# A nanobody against an integron cassette protein

A tryptophan stands out in the binding site of this bacterial integron cassette protein. It sits in a helix, and its indole ring offers both a broad surface for packing and an NH group for hydrogen bonding. Around it lie prolines, leucines and several aspartates.

Target sequence: MNSKKPGASISPVEVVQIFGDGLQIRTHQGEFFLSYDDFPWFLDAPVGALRNVEEPAPGHFHWPELDVDLTDEMLAHPERFPLKSRL

Starting nanobody (VHH): QVQLVESGGGLVQAGGSLRLSCAASGSIDKIDLMGWYRQAPGKERELVAAITRRGSTKYADSVKGRFTISRDNAKNTVYLQMNSLKPEDTAVYYCNFLVQFTRDGDIVFEDYWGKGTPVTVSS

Predicted structure:
């Protein structure tokens, strides 16, 4: 039995697991694997900082200890962002 | 309107060094990621190095140990120190900034690219 109330706005985002090559997170959109190759912001980050994720607005994810901001688009389409060939 | 200006390219002998700089003009809220790419004639543009706001770096295998990326957040400037240059490093080098803006309460990311600075390494 989860204790969530109808209409309550709590962060649905959570870090499911941390691997040597990336982290798995869960959002309302589903689960995403964020490889360190695609998401270098997380490289060399402490485990506690990686786990500390918030969703201050829908589809906007923030890691306060790392000062990293990601969007739904970045999670779903990492190929459109700068460590991949986009041009 | 953000514009990126590269400098520091040129002709250098193999084994030499160059330092590239790229600075942004204009009002910028937050530069999330800075990077250097290069494109040789007949080849695709490739990532050379990238650096995050926290200072984490990533390098192409072909340049590891020879190139060093750094950034100066106060000056909105990224640098690439290129040592032990080889003829295969000959390319046009482009800087790239991933910039974060707030628009209508939403966060938006936009890429900005420099016009490129040619580097020629002669044998």
């Amino acid at each position: 039995m989860n204790s969530k109330k109808p209409g309550a706005s709590i962060s649905p985002v959570e870090v499911v697991q941390i691997f040597g090559d990336g982290l798995q997170i869960r959002t309302h959109q589903g689960e995403f694997f964020l490889s360190y190759d695609d998401f270098p912001w997380f490289l060399d980050a402490p485990v506690g900082a990686l786990r500390n994720v918030e969703e201050p607005a829908p589809g906007h994810f923030h890691w306060p200890e790392l000062d990293v901001d990601l969007t739904d688009e970045m999670l779903a389409h990492p190929e459109r962002f700068p460590l991949k060939s986009r041009l | 309107q953000v514009q990126l200006v590269e400098s520091g390219g040129g002709l250098v002998q193999a084994g030499g060094s160059l330092r590239l700089s790229c600075a942004a003009s204009g009002s910028i809220d937050k530069i999330d990621l800075m990077g250097w790419y290069r494109q040789a004639p007949g080849k695709e543009r490739e990532l050379v190095a990238a650096i995050t706001r926290r200072g984490s770096t990533k390098y192409a295998d072909s340049v590891k140990g020879r190139f060093t990326i750094s950034r100066d957040n106060a000056k909105n400037t990224v640098y690439l120190q290129m040592n032990s240059l080889k003829p295969e490093d000959t390319a046009v080098y482009y800087c790239n900034f991933l910039v974060q803006f707030t628009r209508d309460g939403d966060i938006v990311f936009e890429d900005y690219w420099g016009k490129g600075t040619p580097v020629t390494v002669s044998s």

All the structures and binding outcomes described here come from computational prediction, and none has been measured. Residues are numbered sequentially along each chain, without an antibody numbering scheme.

In the starting complex, the binder's Asp32, Leu33, Thr52 and Leu98 surround that tryptophan, the target's Trp41. Each candidate makes one or more substitutions in the running best and is compared with it.

## The strands and the Pro40–Trp41 helix

The first candidate carries I107P in CDR3, and predicted binding is unchanged. Proline rests against the target's His60 and Asp69 just as isoleucine does, so a compact nonpolar ring seems able to cover the same surface. The starting design remains the running best.

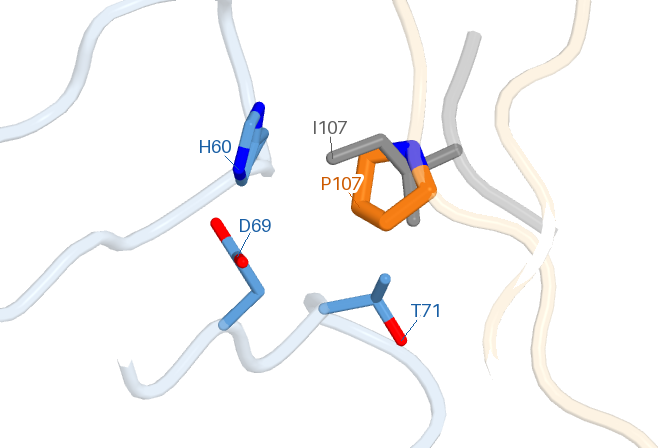
I107P beside the target's His60, Asp69 and Thr71, with the old side chain in gray, the new one in orange and target residues in blue. Each close-up shows one of several predicted models, with close polar atoms joined by dashes; the text goes by what most predictions agree on, which may be fewer bonds.

With A50L in CDR2, predicted binding is greatly improved. Alanine lies against the target's Leu83, whereas the longer leucine reaches Pro40. The binder's Ser56 also gains contacts with the target's Leu43 and Asp44, while hydrogen bonds to the target backbone at Asp37 and Pro82 disappear, as does packing on Thr71. Better filling of the nonpolar space beside Pro40 probably outweighs these losses. This candidate becomes the running best.

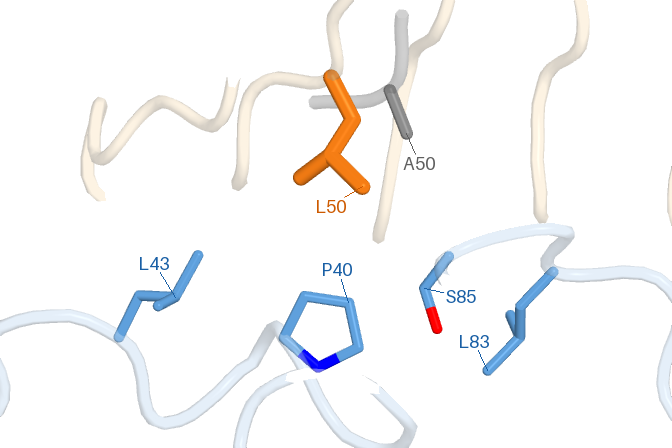
A50L among the target's Pro40, Leu43, Leu83 and Ser85.

Next come L33I in CDR1 and T57S in CDR2, and the pair comes out ahead in the prediction. Isoleucine keeps leucine's packing on the target's Pro40 and Trp41 but drops Leu83 in this model. Position 57 only grazes the target's Leu43, as either threonine or serine. These contacts do not explain the gain, and neither substitution can take the credit alone. Both are carried forward.

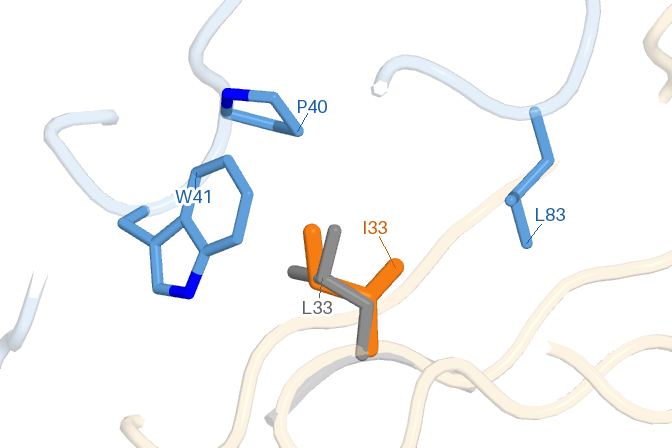
L33I beside the target's Pro40, Trp41 and Leu83.

Combining S56A in CDR2 with F109H in CDR3 gives a candidate that is superior by the score. Alanine gives up serine's hydrogen bonds to the target's Asp44 and the Leu43 backbone, yet still packs on both residues. Histidine preserves phenylalanine's contact with the target's Met74 and adds a hydrogen bond to the backbone of Asp69. A ring with polar nitrogens plausibly suits this boundary between nonpolar and polar surface, although its effect is not separated from that of S56A. Both enter the running best.

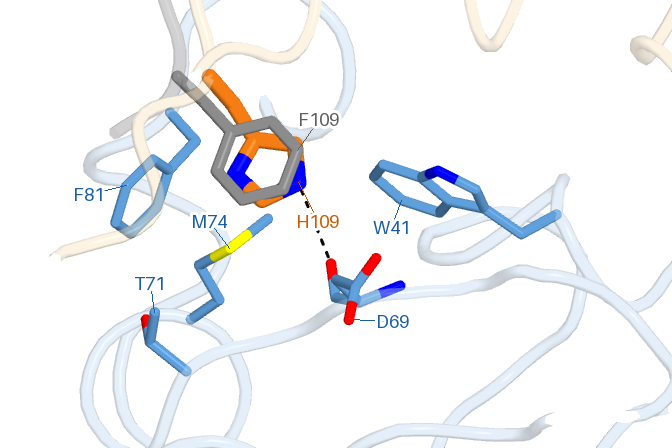
F109H with the target's Trp41, Asp69, Thr71, Met74 and Phe81.

## CDR2 and the loop around Leu43

When R54N in CDR2 accompanies I107P in CDR3, predicted binding is reduced. Arg54 hydrogen bonds to the target backbone at Trp41 and Leu43 and lies along Ala45 and Leu66, but the shorter asparagine makes no stable contact. Pro107 again keeps the packing on the target's His60 and Asp69. Since I107P was neutral in the starting design, suspicion falls on the missing arginine. Neither substitution is kept.

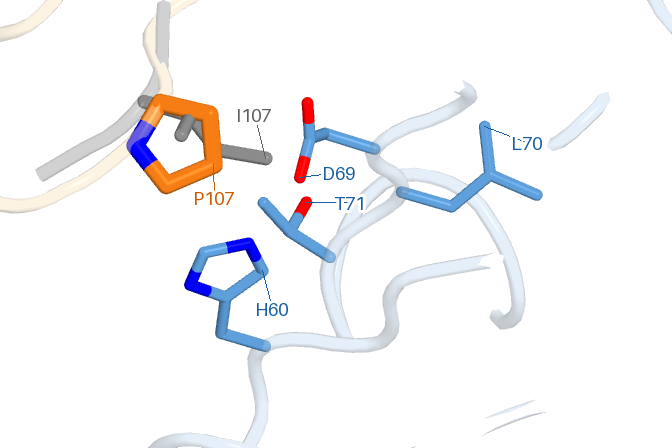
I107P against the target's His60, Asp69, Leu70 and Thr71.

A56G, in CDR2, leaves predicted binding about level. Without alanine's methyl group, this position hardly reaches the target's Leu43 and Asp44, and the binder's Arg54 loses its contacts with Ala45 and the Leu43 backbone. In exchange, the binder's Thr52 and His109 pack on Trp41, and the backbone of Ser57 hydrogen bonds to Asp44. The gains and losses appear to cancel, and the running best keeps Ala56.

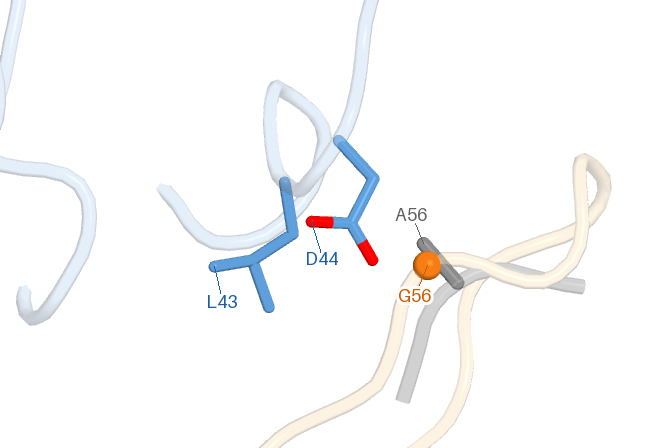
A56G next to the target's Leu43 and Asp44.

On its own, R54N comes out behind in the prediction. Asparagine merely brushes the target's Leu66, and arginine's backbone hydrogen bonds and packing are gone. A new contact between the binder's framework Arg45 and the target's Leu87 does not make up the difference. The likely lesson is reach: arginine lays a long aliphatic stem across nonpolar residues while delivering hydrogen bond donors to backbone carbonyls. Arg54 stays.

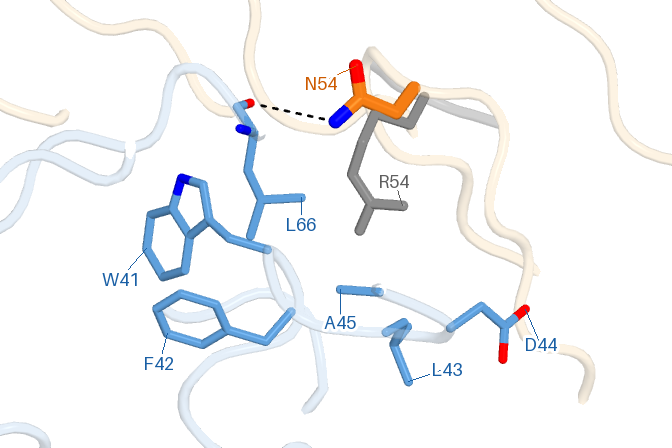
R54N near the target's stretch from Trp41 to Ala45, together with Leu66.

## The aspartates of the target

K30H in CDR1 together with K58L in CDR2 is expected to hurt considerably. Lys30 forms salt bridges with the target's Asp67 and Asp69 and a hydrogen bond to the Asp67 backbone, whereas histidine, shorter and mostly uncharged, scarcely meets Asp67. Leu58 trades lysine's salt bridge to the target's Asp37 for packing on Leu43. Removing positive charge opposite an acidic surface is the probable cause, though the cost cannot be divided between the two positions. Both lysines are retained.

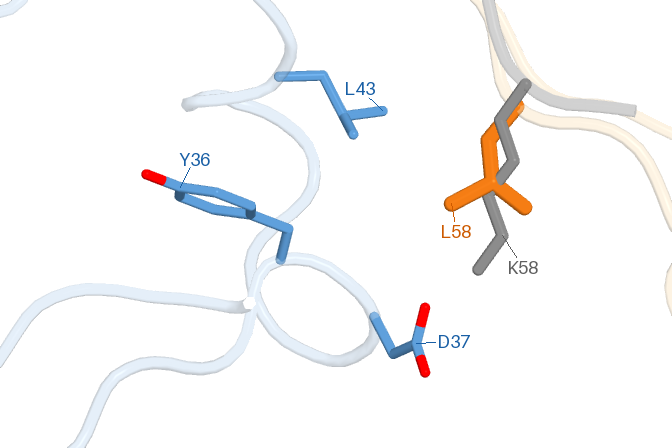
K58L with the target's Tyr36, Asp37 and Leu43.

The CDR3 pair Q100L and H109F is far inferior by the score. Gln100 hydrogen bonds to the target's Asp69 and packs on it, while leucine turns to Trp41 and Met74. Restoring phenylalanine at 109 replaces histidine's contacts with Met74 and the Asp69 backbone by packing on the target's Phe81. The binder's Lys30 also loses its hydrogen bond to the Asp67 backbone. Taken together, the substitutions suggest that new hydrophobic contacts are poor payment for stripping Asp69 of polar partners. The running best stands.

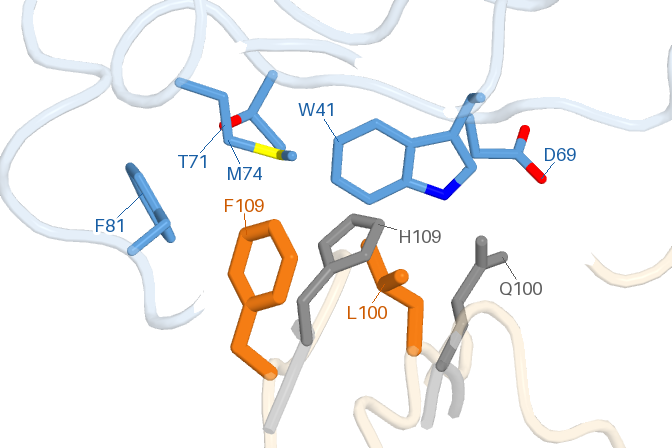
Q100L and H109F among the target's Trp41, Asp69, Thr71, Met74 and Phe81.

## Around Trp41 and Pro82

D32S in CDR1 reduces predicted binding. Asp32 both hydrogen bonds to the target's Trp41 and packs against it, and serine keeps only the hydrogen bond. A small hydroxyl presumably covers less of the indole and is a weaker acceptor than a carboxylate, so Asp32 is retained.

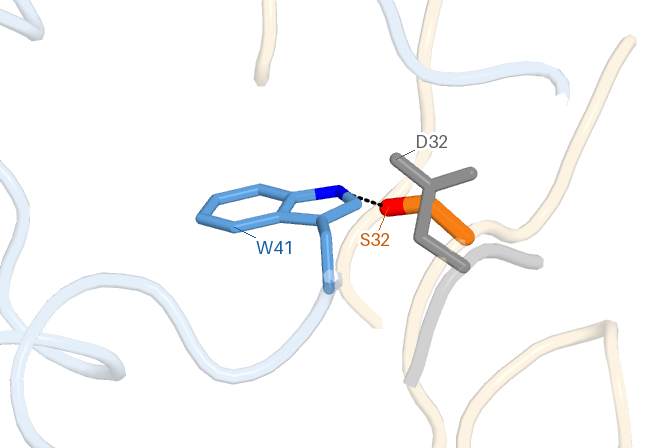
D32S beside the target's Trp41.

For D111V in CDR3, the prediction is essentially a tie. Valine packs on the target's Pro82 as aspartate does. Aspartate has no salt bridge or hydrogen bond with the target to lose, which may be why removing its charge matters so little. The running best does not change.

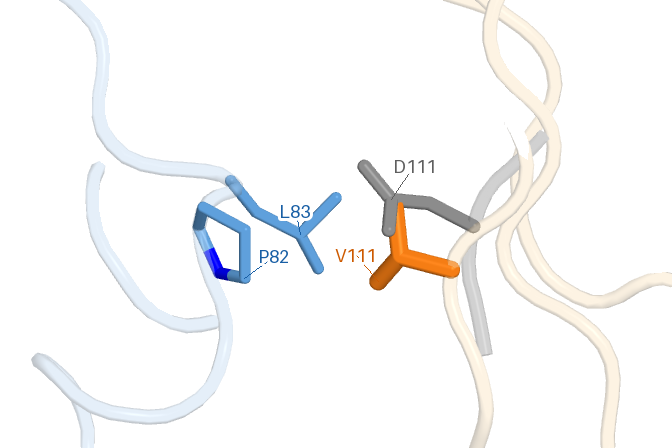
D111V near the target's Pro82 and Leu83.

D111P likewise makes no real difference to predicted binding. Proline loses steady contact with the target, while the binder's framework Tyr37 gains a hydrogen bond to the backbone of the target's Leu83. Either that bond compensates or the contact with Pro82 is worth little. The substitution is not adopted.

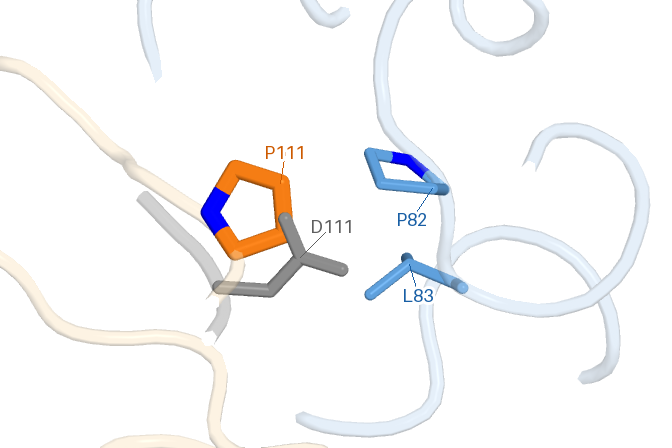
D111P with the target's Pro82 and Leu83.

Back in CDR1, D32W comes out far behind in the prediction. The model cannot place this candidate on the target with confidence, so no new contacts can be read from it. A bulky indole may simply not fit where aspartate nestles against the target's Trp41. Asp32 stays.

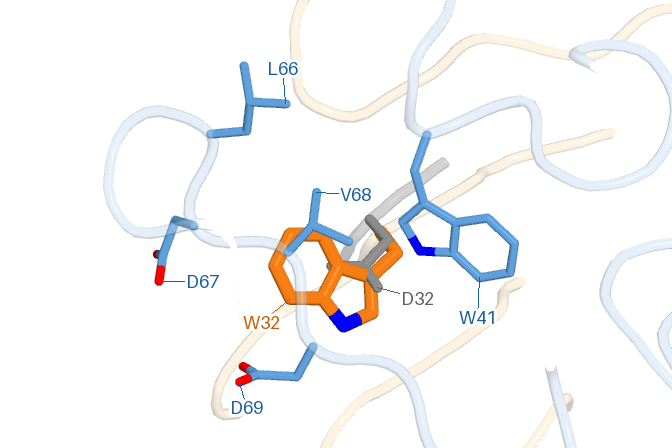
D32W with the target's Trp41, Leu66, Asp67, Val68 and Asp69.

With D111S, predicted binding is again unchanged. Serine keeps aspartate's packing on the target's Pro82. Charged, polar and nonpolar residues all fare alike at this position, which suggests that it contributes little. The running best keeps Asp111.

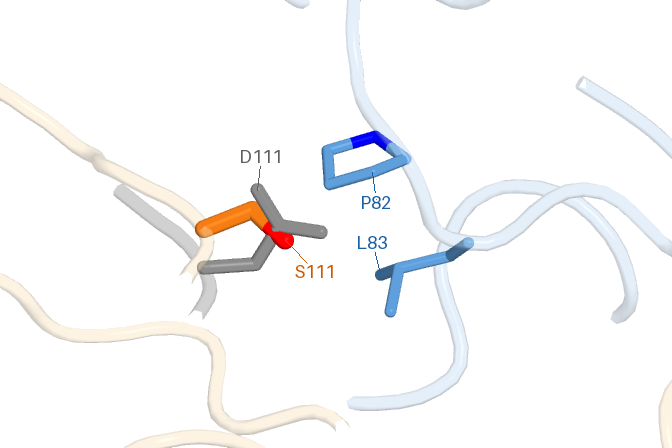
D111S next to the target's Pro82 and Leu83.

D32V is expected to hurt badly. Valine preserves the packing on the target's Trp41, but its hydrocarbon side chain cannot accept aspartate's hydrogen bond. Serine, which keeps the bond and loses the packing, suffers less. The comparison suggests that the hydrogen bond matters more and that aspartate does best by supplying both. Valine is not carried forward.

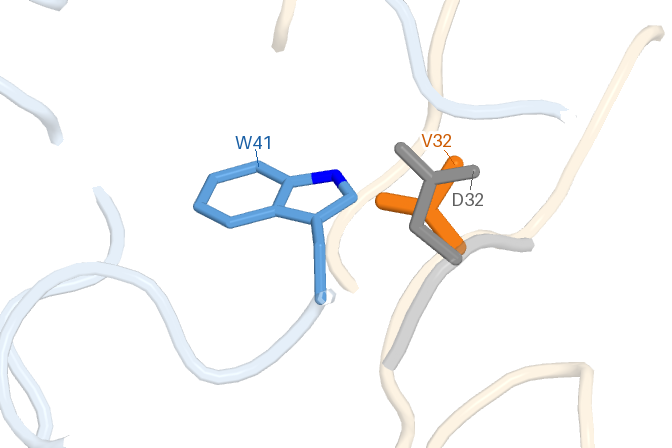
D32V against the target's Trp41.

Pairing L98A with H109Y in CDR3 sharply reduces predicted binding. Leu98 packs on the target's Trp41 and Leu83, but alanine reaches only Leu83. Tyrosine keeps histidine's contacts with Met74 and the Asp69 backbone and adds packing on the target's Trp41 and Phe81. Meanwhile, the hydrogen bond from the binder's Gln100 moves from the side chain of Asp69 to its backbone. A gap left by alanine, crowding by tyrosine, or both could be responsible, and neither substitution is kept.

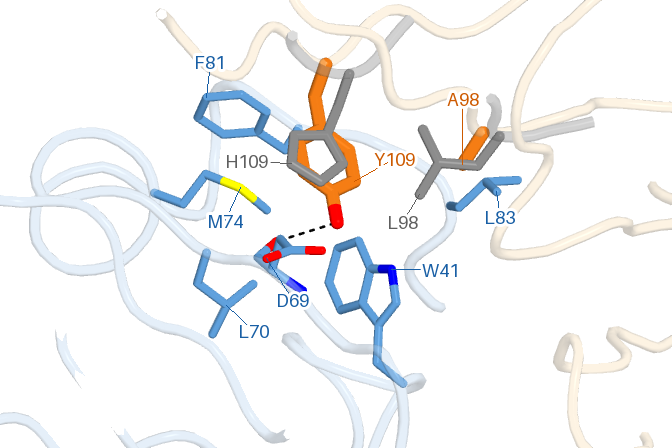
L98A and H109Y among the target's Trp41, Asp69, Leu70, Met74, Phe81 and Leu83.

## The whole interface

The overall best design carries L33I, A50L, S56A, T57S and F109H. Its predicted binding is greatly improved over the start, and the modelled interface is moderately confident.

Final sequence: QVQLVESGGGLVQAGGSLRLSCAASGSIDKIDIMGWYRQAPGKERELVALITRRGASKYADSVKGRFTISRDNAKNTVYLQMNSLKPEDTAVYYCNFLVQFTRDGDIVHEDYWGKGTPVTVSS

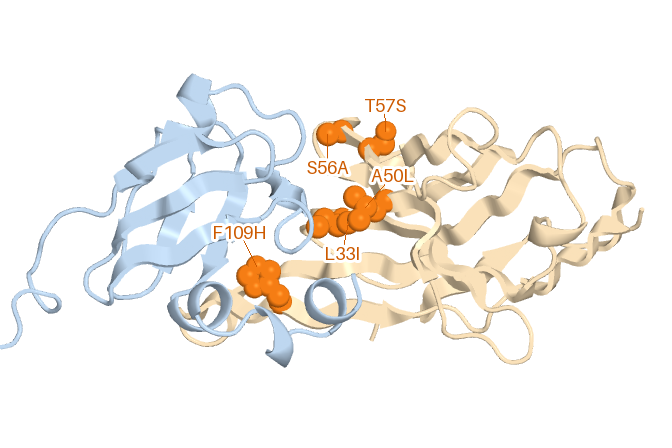
The final complex, with the target in pale blue, the binder in pale orange and the side chains that differ from the start as orange spheres.

The predictions favor a binder that encloses the target's Pro40 and Trp41 with aliphatic side chains. Leucine at 50 has the clearest support, since it brings a large gain on its own. Ile33 and Leu98 complete the packing, though they are only ever changed alongside other positions. Position 32 needs a compact hydrogen bond acceptor against Trp41, with aspartate the best of those tried.

Around this core, the predictions favor long or polar partners. The binder's Arg54 reaches the target backbone at Trp41 and Leu43. Lys30, Arg53 and Lys58 meet the target's aspartates, and Gln100 and His109 hydrogen bond to Asp69, although none of these is tested singly. Positions 56, 107 and 111 tolerate the alternatives tried.

The changes to avoid, by the same predictions, are a nonpolar or bulky residue at 32, shortening Arg54 to asparagine, removing both lysines, and combining a smaller residue at 98 with tyrosine at 109. Above all, the target appears to want its aspartates and the NH of Trp41 met by polar partners, with hydrophobic packing placed beside those bonds.